# Editing a minibinder against an AroM family protein

The target is an AroM family protein from Chloroflexota, possibly a single domain of it.

Target sequence: MILLKSKKEFNIGIVTIGKSPRLDIESELQKTIDYDVDFTHSGALDKIPPNQLIDLAPLSDSDTLVTLVDDNTEVQVSHEKLTEILYENISEIISKVDVIVMACTGYEEMGNYQKPILFPGKITENLIVDYSNKKDFKLGVVQPHSNQIKKEFEKWNSKNIIADVYASSPYGNVNVPADQNWIDVKNSFVQFNPDLVYLNCMGMSSAHKDYIHENLNVPVLLAANVTGMVINQILN

Starting design, a helical minibinder of 80 residues: MDIPESHQMAFGAALATLAGGERQGSDDSYRRAREEAFEILQRIRDAHPELTDPVVAALRRRDDDDAMARLQQILDEAAQ

Predicted structure:
Amino acid sequence: MILLKSKKEFNIGIVTIGKSPRLDIESELQKTIDYDVDFTHSGALDKIPPNQLIDLAPLSDSDTLVTLVDDNTEVQVSHEKLTEILYENISEIISKVDVIVMACTGYEEMGNYQKPILFPGKITENLIVDYSNKKDFKLGVVQPHSNQIKKEFEKWNSKNIIADVYASSPYGNVNVPADQNWIDVKNSFVQFNPDLVYLNCMGMSSAHKDYIHENLNVPVLLAANVTGMVINQILN
Amino acid sequence: MDIPESHQMAFGAALATLAGGERQGSDDSYRRAREEAFEILQRIRDAHPELTDPVVAALRRRDDDDAMARLQQILDEAAQ
């Protein structure tokens, strides 16, 4: 414990599609920011009674988002149905923060507010598109749920990016090297041999990134870390 | 009756999962939804076997309507 970060008066709003707080996301953001900053959390499911979760079920595979309702329980929720709730979450905290992170890569716009809203998915995808200028570029993508693979593959294909998309949940098993789903993802990427891997969920962590990087020796983008680096540039 | 909120959320997530499978309507979507609901219910079974076991039995019979009705009843009673 030789060095501590200096404190800076700055408050980051974390708006999640699940229940707040998301201390895992907070930690991944803070890792890339040179100052200690404050966080304010708001979650779309914070005020949803258990008997109303069914009302938020996805309308289709392409409408599917995945989040936690508690420490160990995932739920699939509707991108479309959550949008109005997320407007309320933003409105509740916007006066208390300097910037909002929309902590779901599935949202790329949420209207105009008196403070900036950062969209990790949009930021990271634009970086990937620019990075894809390499000859014969191949992208590996990990989604949190298999229902999301087709839509994600079609997205990269529409950008003329050669991609392969796999699914593994970031939730439930914290011991990544022993998790069979993550071992299967790693083995699939060994076969595909990507130039870059994108972990496409705000719930994925440095542990997932390190596991993939150490076993493939390729760059790995974690959306939370990319977003934190943007904030760090703003603060410096 | 005295079900912790986190376990009520698990019952709610199981119900939402089954509803999602029904809306998509393919044999694969029904199968995946049952498997996911089963896993959710098994995590809380030790605390609530009288509640989870009838739902799991309905899932094993592929009686999704019965499983969903039982889950809804559990949630309605917990909300009182």

The site on the target combines a helix carrying P50, L53 and I54, strands carrying V69, D70, T73, V75 and Q76, and a loop running from A57 to D61. The binder lays helix 1 across the nonpolar part of this surface, while helix 2 makes hydrogen bonds to target residues including Q76, H145 and N147.

All structures and binding outcomes here come from computed models of the interface, not from measurement. Each trial edits the best binder so far, called the baseline, and is compared with it.

## Trial 1: A13G and R23E

Both edits fall in helix 1, where A13 rests against target V75 and R23 lies near the similarly charged target K81. Predicted affinity is essentially unchanged, so the starting design remains the baseline. G13 only grazes target L53 and V75, and E23 hardly reaches target L59. Removing the charge repulsion brings no evident benefit in this pairing.

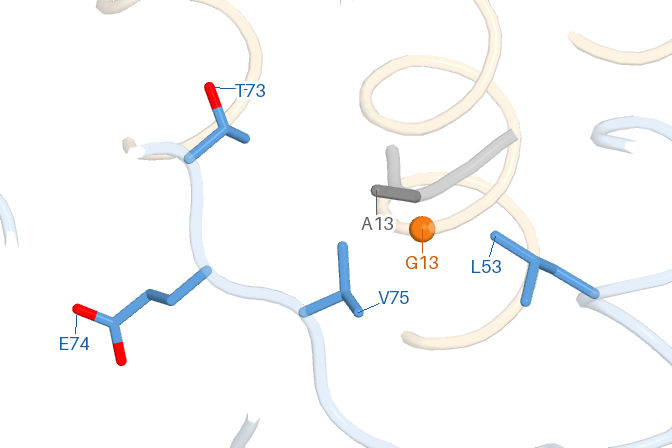
A13G near target L53, T73 and V75, with the old side chain in gray, the new one in orange and target residues in blue. Here and below, any dashes link polar atoms that lie close in one sampled model; the text goes by what most predictions agree on, which may be fewer bonds.

## Trial 2: A13H and I40T

A13, against target V75, becomes histidine, and I40, which leans on target T73 from helix 2, becomes threonine. The variant is expected to be a much weaker binder and is set aside. It has no reliably modelled position on the target. A histidine ring may not fit where alanine sits, but the smaller, more polar residue at 40 could also be responsible.

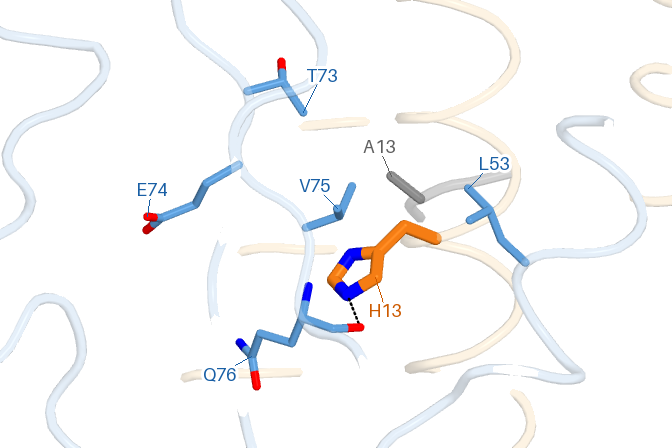
A13H with target L53, T73, V75 and Q76.

## Trial 3: A13G

This edit alone removes the methyl group that A13 presents to target V75. The design performs about as well as the baseline in silico and is not kept. G13 brushes target L53 and V75, while binder A16 gains contact with target A57 and binder E36 loses its hydrogen bond to target Q76. The methyl group appears dispensable.

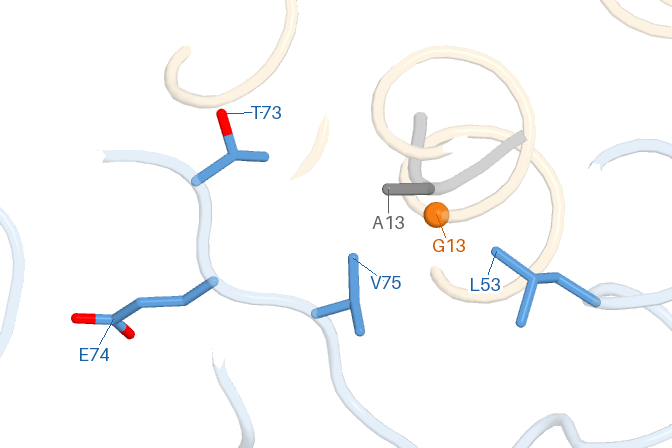
A13G with target L53, T73, E74 and V75.

## Trial 4: Q72L

Binder Q72, in helix 4, has only glancing contact with target N51. With leucine in its place, predicted affinity holds steady and the baseline stands. L72 finds no lasting partner on the target, probably because it lies too far out for its nonpolar surface to be buried.

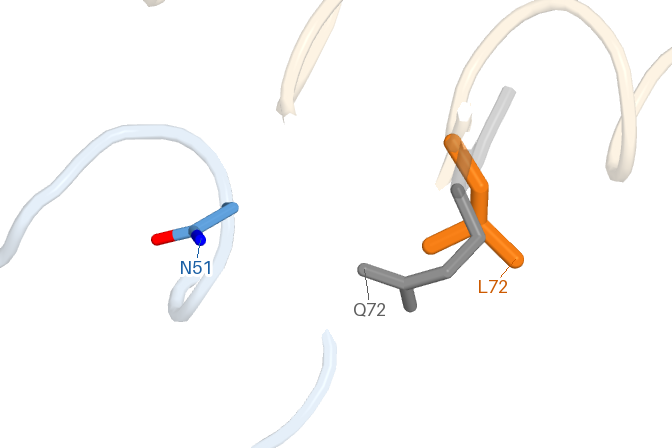
Q72L beside target N51.

## Trial 5: A13G and A16L

Two alanines on neighboring turns of helix 1 change: A13, against target V75, and A16, against target L53. Predicted affinity increases greatly, and both edits enter the baseline.

L16 keeps the contact with target L53 and also reaches I54, A57 and V75, bridging the target's helix and strand. G13 remains only lightly engaged. Since A13G alone makes little difference, the gain most likely comes from leucine filling a hydrophobic space that alanine leaves open, although the glycine may help make room.

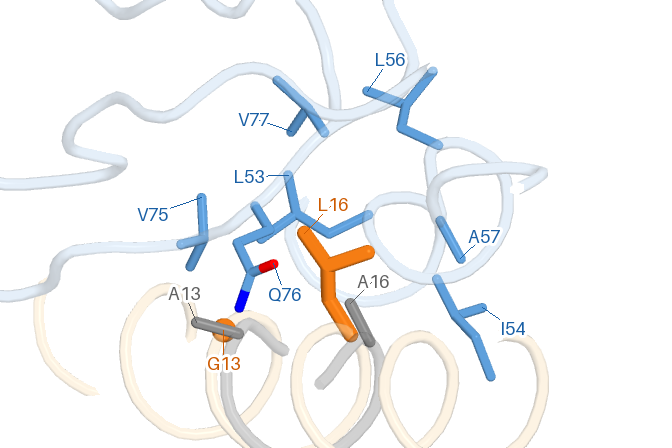
A16L and A13G with target L53, I54, A57 and V75.

## Trial 6: G12L

G12, in helix 1, faces target P50 and L53 with minimal contact. Leucine here is predicted to destabilize the complex severely, and the edit is dropped. No dependable bound arrangement emerges. The helix probably passes so close to the target that a large side chain would force the two apart. Sparse contact need not mean spare room.

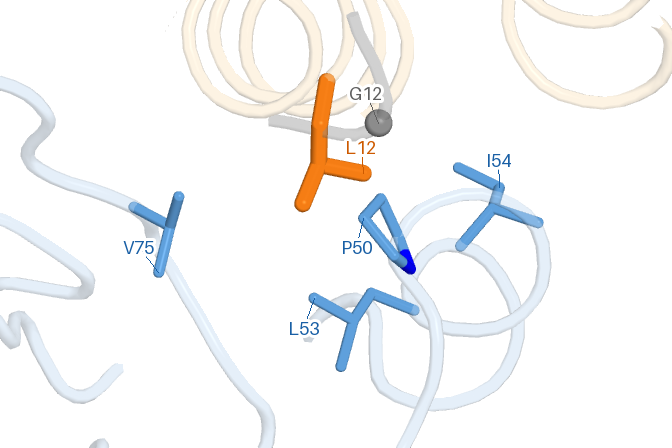
G12L with target P50, L53, I54 and V75.

## Trial 7: A10I

A10, also in helix 1, skims target D70 and T73. The isoleucine variant underperforms by a wide margin in silico and is discarded. I10 engages those residues no more than alanine does, and binder R32 loses its hydrogen bond to target N147. A branched hydrophobic group may suit these polar neighbors poorly, but the contacts do not explain so large a drop.

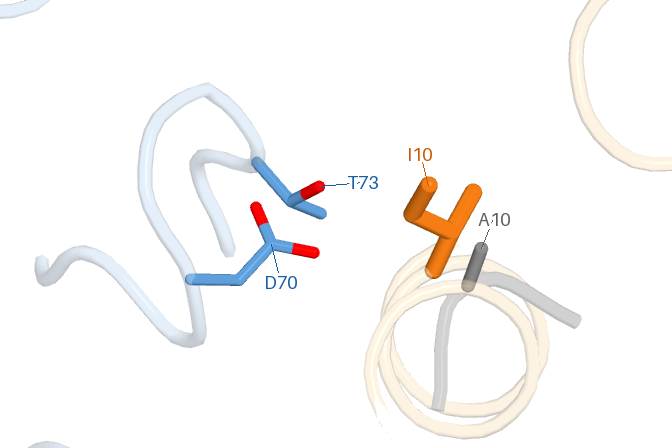
A10I beside target D70 and T73.

## Trial 8: R23W

In the current baseline, R23 at the end of helix 1 sits loosely by target A57, P58 and L59. With tryptophan there, predicted affinity decreases sharply, so arginine stays. The variant cannot be placed on the target with confidence. Possibly a rigid ring fits beside this loop less easily than a flexible, charged chain.

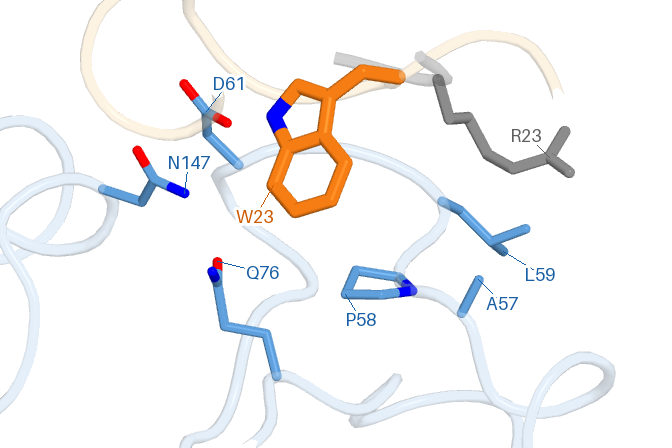
R23W laid onto the baseline's pose, with target A57, P58, L59 and D61.

## Trial 9: G12A

This edit adds a methyl group at G12, which lies just within reach of target P50 and L53. The variant is expected to bind about as well as the baseline, and glycine is retained. A12 settles against both residues, and binder Q72 and D76 gain hydrogen bonds to target N51. Meanwhile, binder A19, R32 and E36 lose contacts with target I54, N147 and Q76, respectively. A methyl group seems to fit, with gains and losses roughly cancelling.

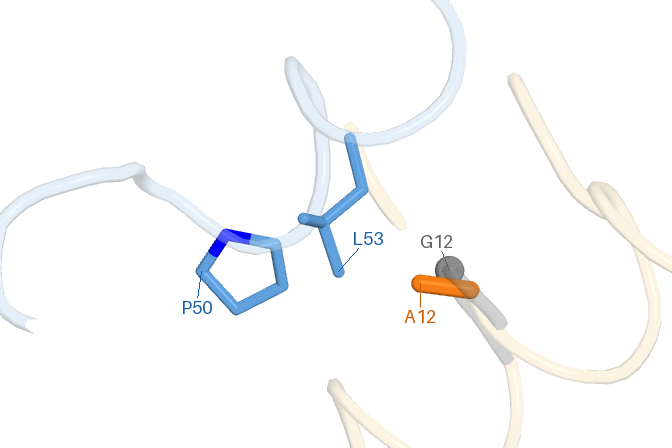
G12A beside target P50 and L53.

## Trial 10: G12I and R32M

Isoleucine replaces G12, near target P50 and L53, and methionine replaces R32, which hydrogen bonds to target N147 from helix 2. Together they are predicted to destabilize the complex greatly, and neither is kept. No trustworthy bound structure is available. Crowding at 12 would echo G12L, but methionine also gives up arginine's hydrogen bond donors, and this trial cannot separate the effects.

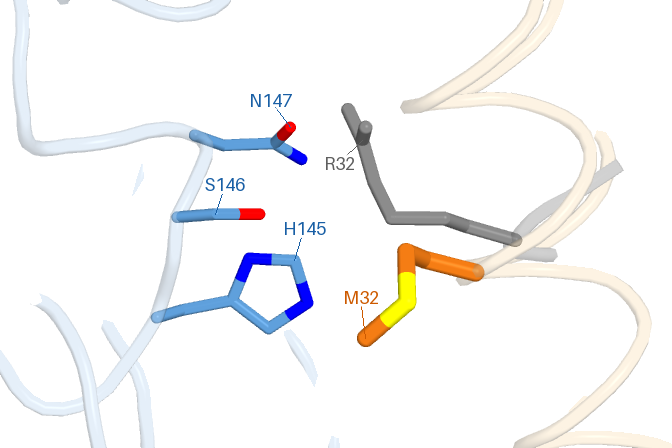
R32M laid onto the baseline's pose, with target H145, S146 and N147.

## Trial 11: L16T

L16 nestles among target L53, I54, A57 and V75. The threonine variant is expected to be a far weaker binder, so leucine stays. T16 still meets target I54 and A57, and adds a hydrogen bond to the I54 backbone, but lets go of L53 and V75. As with alanine, the side chain seems too short to span the patch, and the new polar bond apparently cannot compensate.

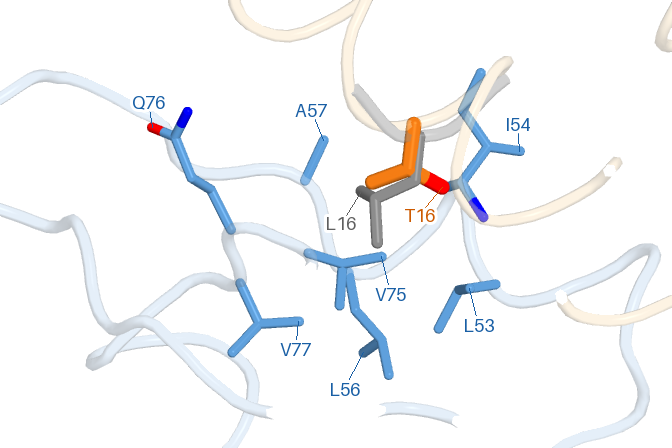
L16T with target L53, I54, A57 and V75.

## Trial 12: Q8Y

Q8, early in helix 1, lies against target P50. Predicted affinity decreases with tyrosine, and the baseline is unchanged. Y8 still contacts that proline, and binder R23 gains a salt bridge to target D61. However, binder L16 parts from target L53, and binder A19 from target I54. The larger ring may shift the helix enough to loosen its hydrophobic contacts farther along.

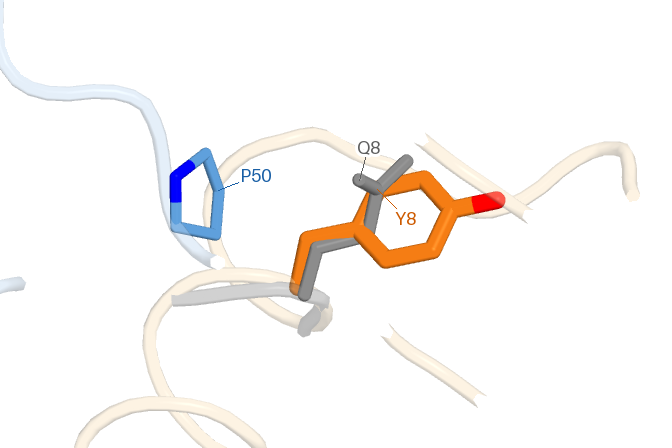
Q8Y beside target P50.

## Trial 13: G12K

A long, positively charged lysine replaces G12, which lightly brushes target P50 and L53. This design underperforms heavily in silico and is not carried forward. Its placement on the target is uncertain. Lysine's flexibility probably cannot offset its size, and burying a charge against nonpolar residues would add to the cost.

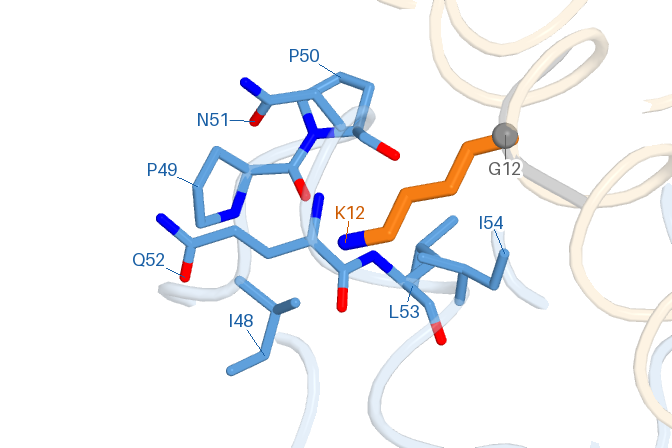
G12K laid onto the baseline's pose, with target P50, N51, L53 and I54.

## Trial 14: L15K and R23M

In helix 1, L15 presses on target I54, while R23 hovers by target A57, P58 and L59. With lysine and methionine in their respective places, predicted affinity decreases steeply, and both edits are dropped. No convincing complex is modelled. Putting a charge against target I54 is a plausible cause, but neither edit is tested alone.

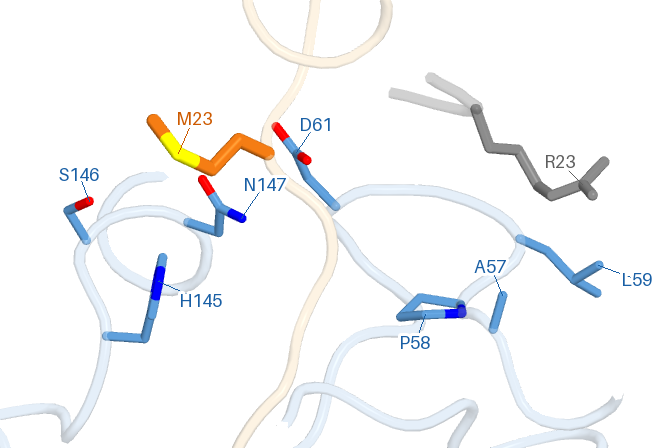
R23M laid onto the baseline's pose, with target A57, P58, L59 and D61.

## Trial 15: A10D and A19W

A10, at the fringe of target D70 and T73, becomes aspartate, and A19, against target I54, becomes tryptophan. The pair is predicted to destabilize the complex, so both alanines stay.

D10 hydrogen bonds to target T73 but sits near the negative target D70. W19 spreads over target I54, A57 and P58, and binder R23 pairs with target D61. Helix 2, however, loses its hydrogen bonds to target Q76, H145 and N147. Charge repulsion, displacement by the large ring, or both may outweigh the added contacts.

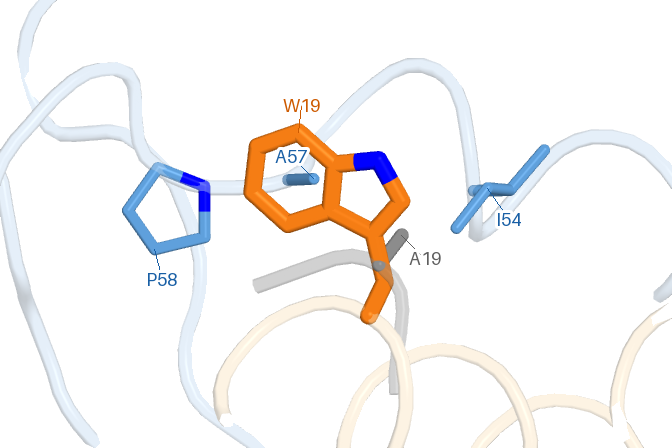
A19W with target I54, A57 and P58.

## Trial 16: G12I

Isoleucine now replaces G12, beside target P50 and L53, with no accompanying edit. The result is expected to be a much weaker binder, and glycine stays. Again there is no reliable bound structure. G12I is therefore enough to produce a drop like that in trial 10, and the pattern across leucine, lysine and isoleucine suggests a size limit.

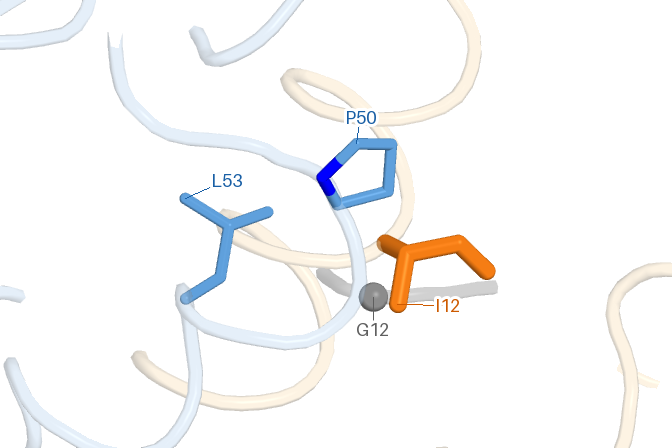
G12I laid onto the baseline's pose, with target P50 and L53.

## Trial 17: Q24E

Q24, in the loop after helix 1, rests on target D61. Glutamate keeps its shape but adds a negative charge. The variant outperforms the baseline in silico and replaces it.

E24 stays against target D61 and hydrogen bonds to its backbone, despite their like charges. Binder R23 gains a salt bridge to D61 and contacts with target P58 and S60, while binder R32 loses its bond to target N147. The arginine plausibly offsets the repulsion between the acids. Its salt bridge also appears in trials 12 and 15, so the benefit may depend on adding the backbone bond while preserving the main interface.

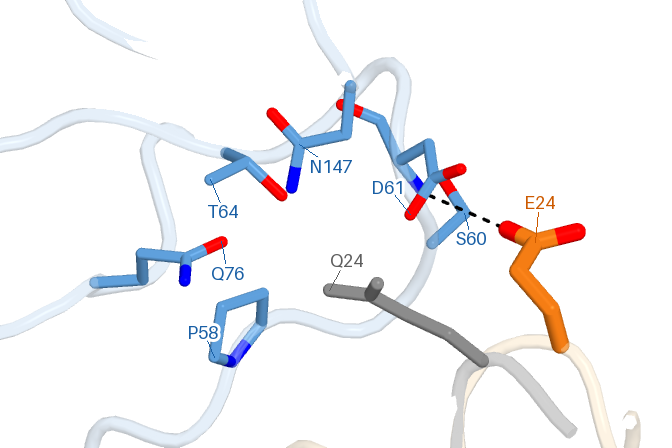
Q24E with target P58, S60 and D61.

## Trial 18: E36L

E36, in helix 2, hydrogen bonds to target Q76 and H145. The leucine variant underperforms in silico, and glutamate is retained. L36 makes no persistent target contact. Binder E24 also disengages from target D61, and binder A19 from target I54, although helix 4 gains hydrogen bonds to target N51. The carboxylate likely helps position the binder through polar bonds that leucine cannot form.

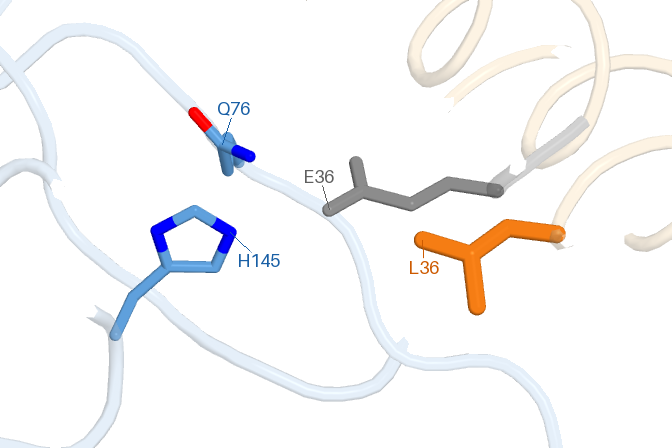
E36L beside target Q76 and H145.

## The resulting design

The best design comes from trial 17 and carries A13G, A16L and Q24E. It is expected to be a far stronger binder than the starting design, and its interface is modelled with confidence.

Final sequence: MDIPESHQMAFGGALLTLAGGEREGSDDSYRRAREEAFEILQRIRDAHPELTDPVVAALRRRDDDDAMARLQQILDEAAQ

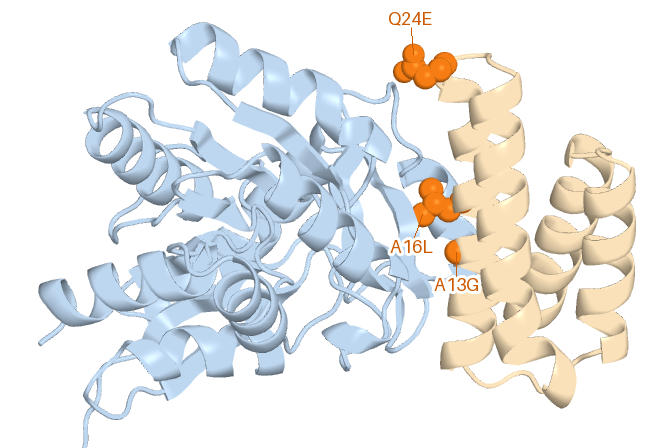
The whole final complex, with the target in pale blue, the binder in pale orange and the side chains that differ from the start as orange spheres.

## What this target wants from a binder

The predictions favor a closely fitted hydrophobic face on helix 1. Leucine at binder position 16 spans target L53, I54, A57 and V75, which alanine and threonine cover only in part. Around it, binder M9 lies against target K19, P50, L53 and V69, and binder L15 and A19 cover target I54. Small residues are favored between them: glycine and alanine fare alike at position 12, as they do at 13 in the starting design.

At the rim, the predictions favor specific polar partners. Binder R23 and E24 engage the target loop at D61, R23 also bonds to target Q76, and binder E36 bonds to target Q76 and H145. Binder I40, R43 and L75 complete the modelled interface, though, like M9 and L15, none is edited alone. The bond from binder R32 to target N147 appears expendable.

The predictions disfavor bulky side chains at binder position 12, isoleucine at 10, tyrosine at 8, tryptophan at 23, a short polar residue at 16 and leucine at 36. Added hydrophobic bulk appears to help only where the target offers both room and a nonpolar surface.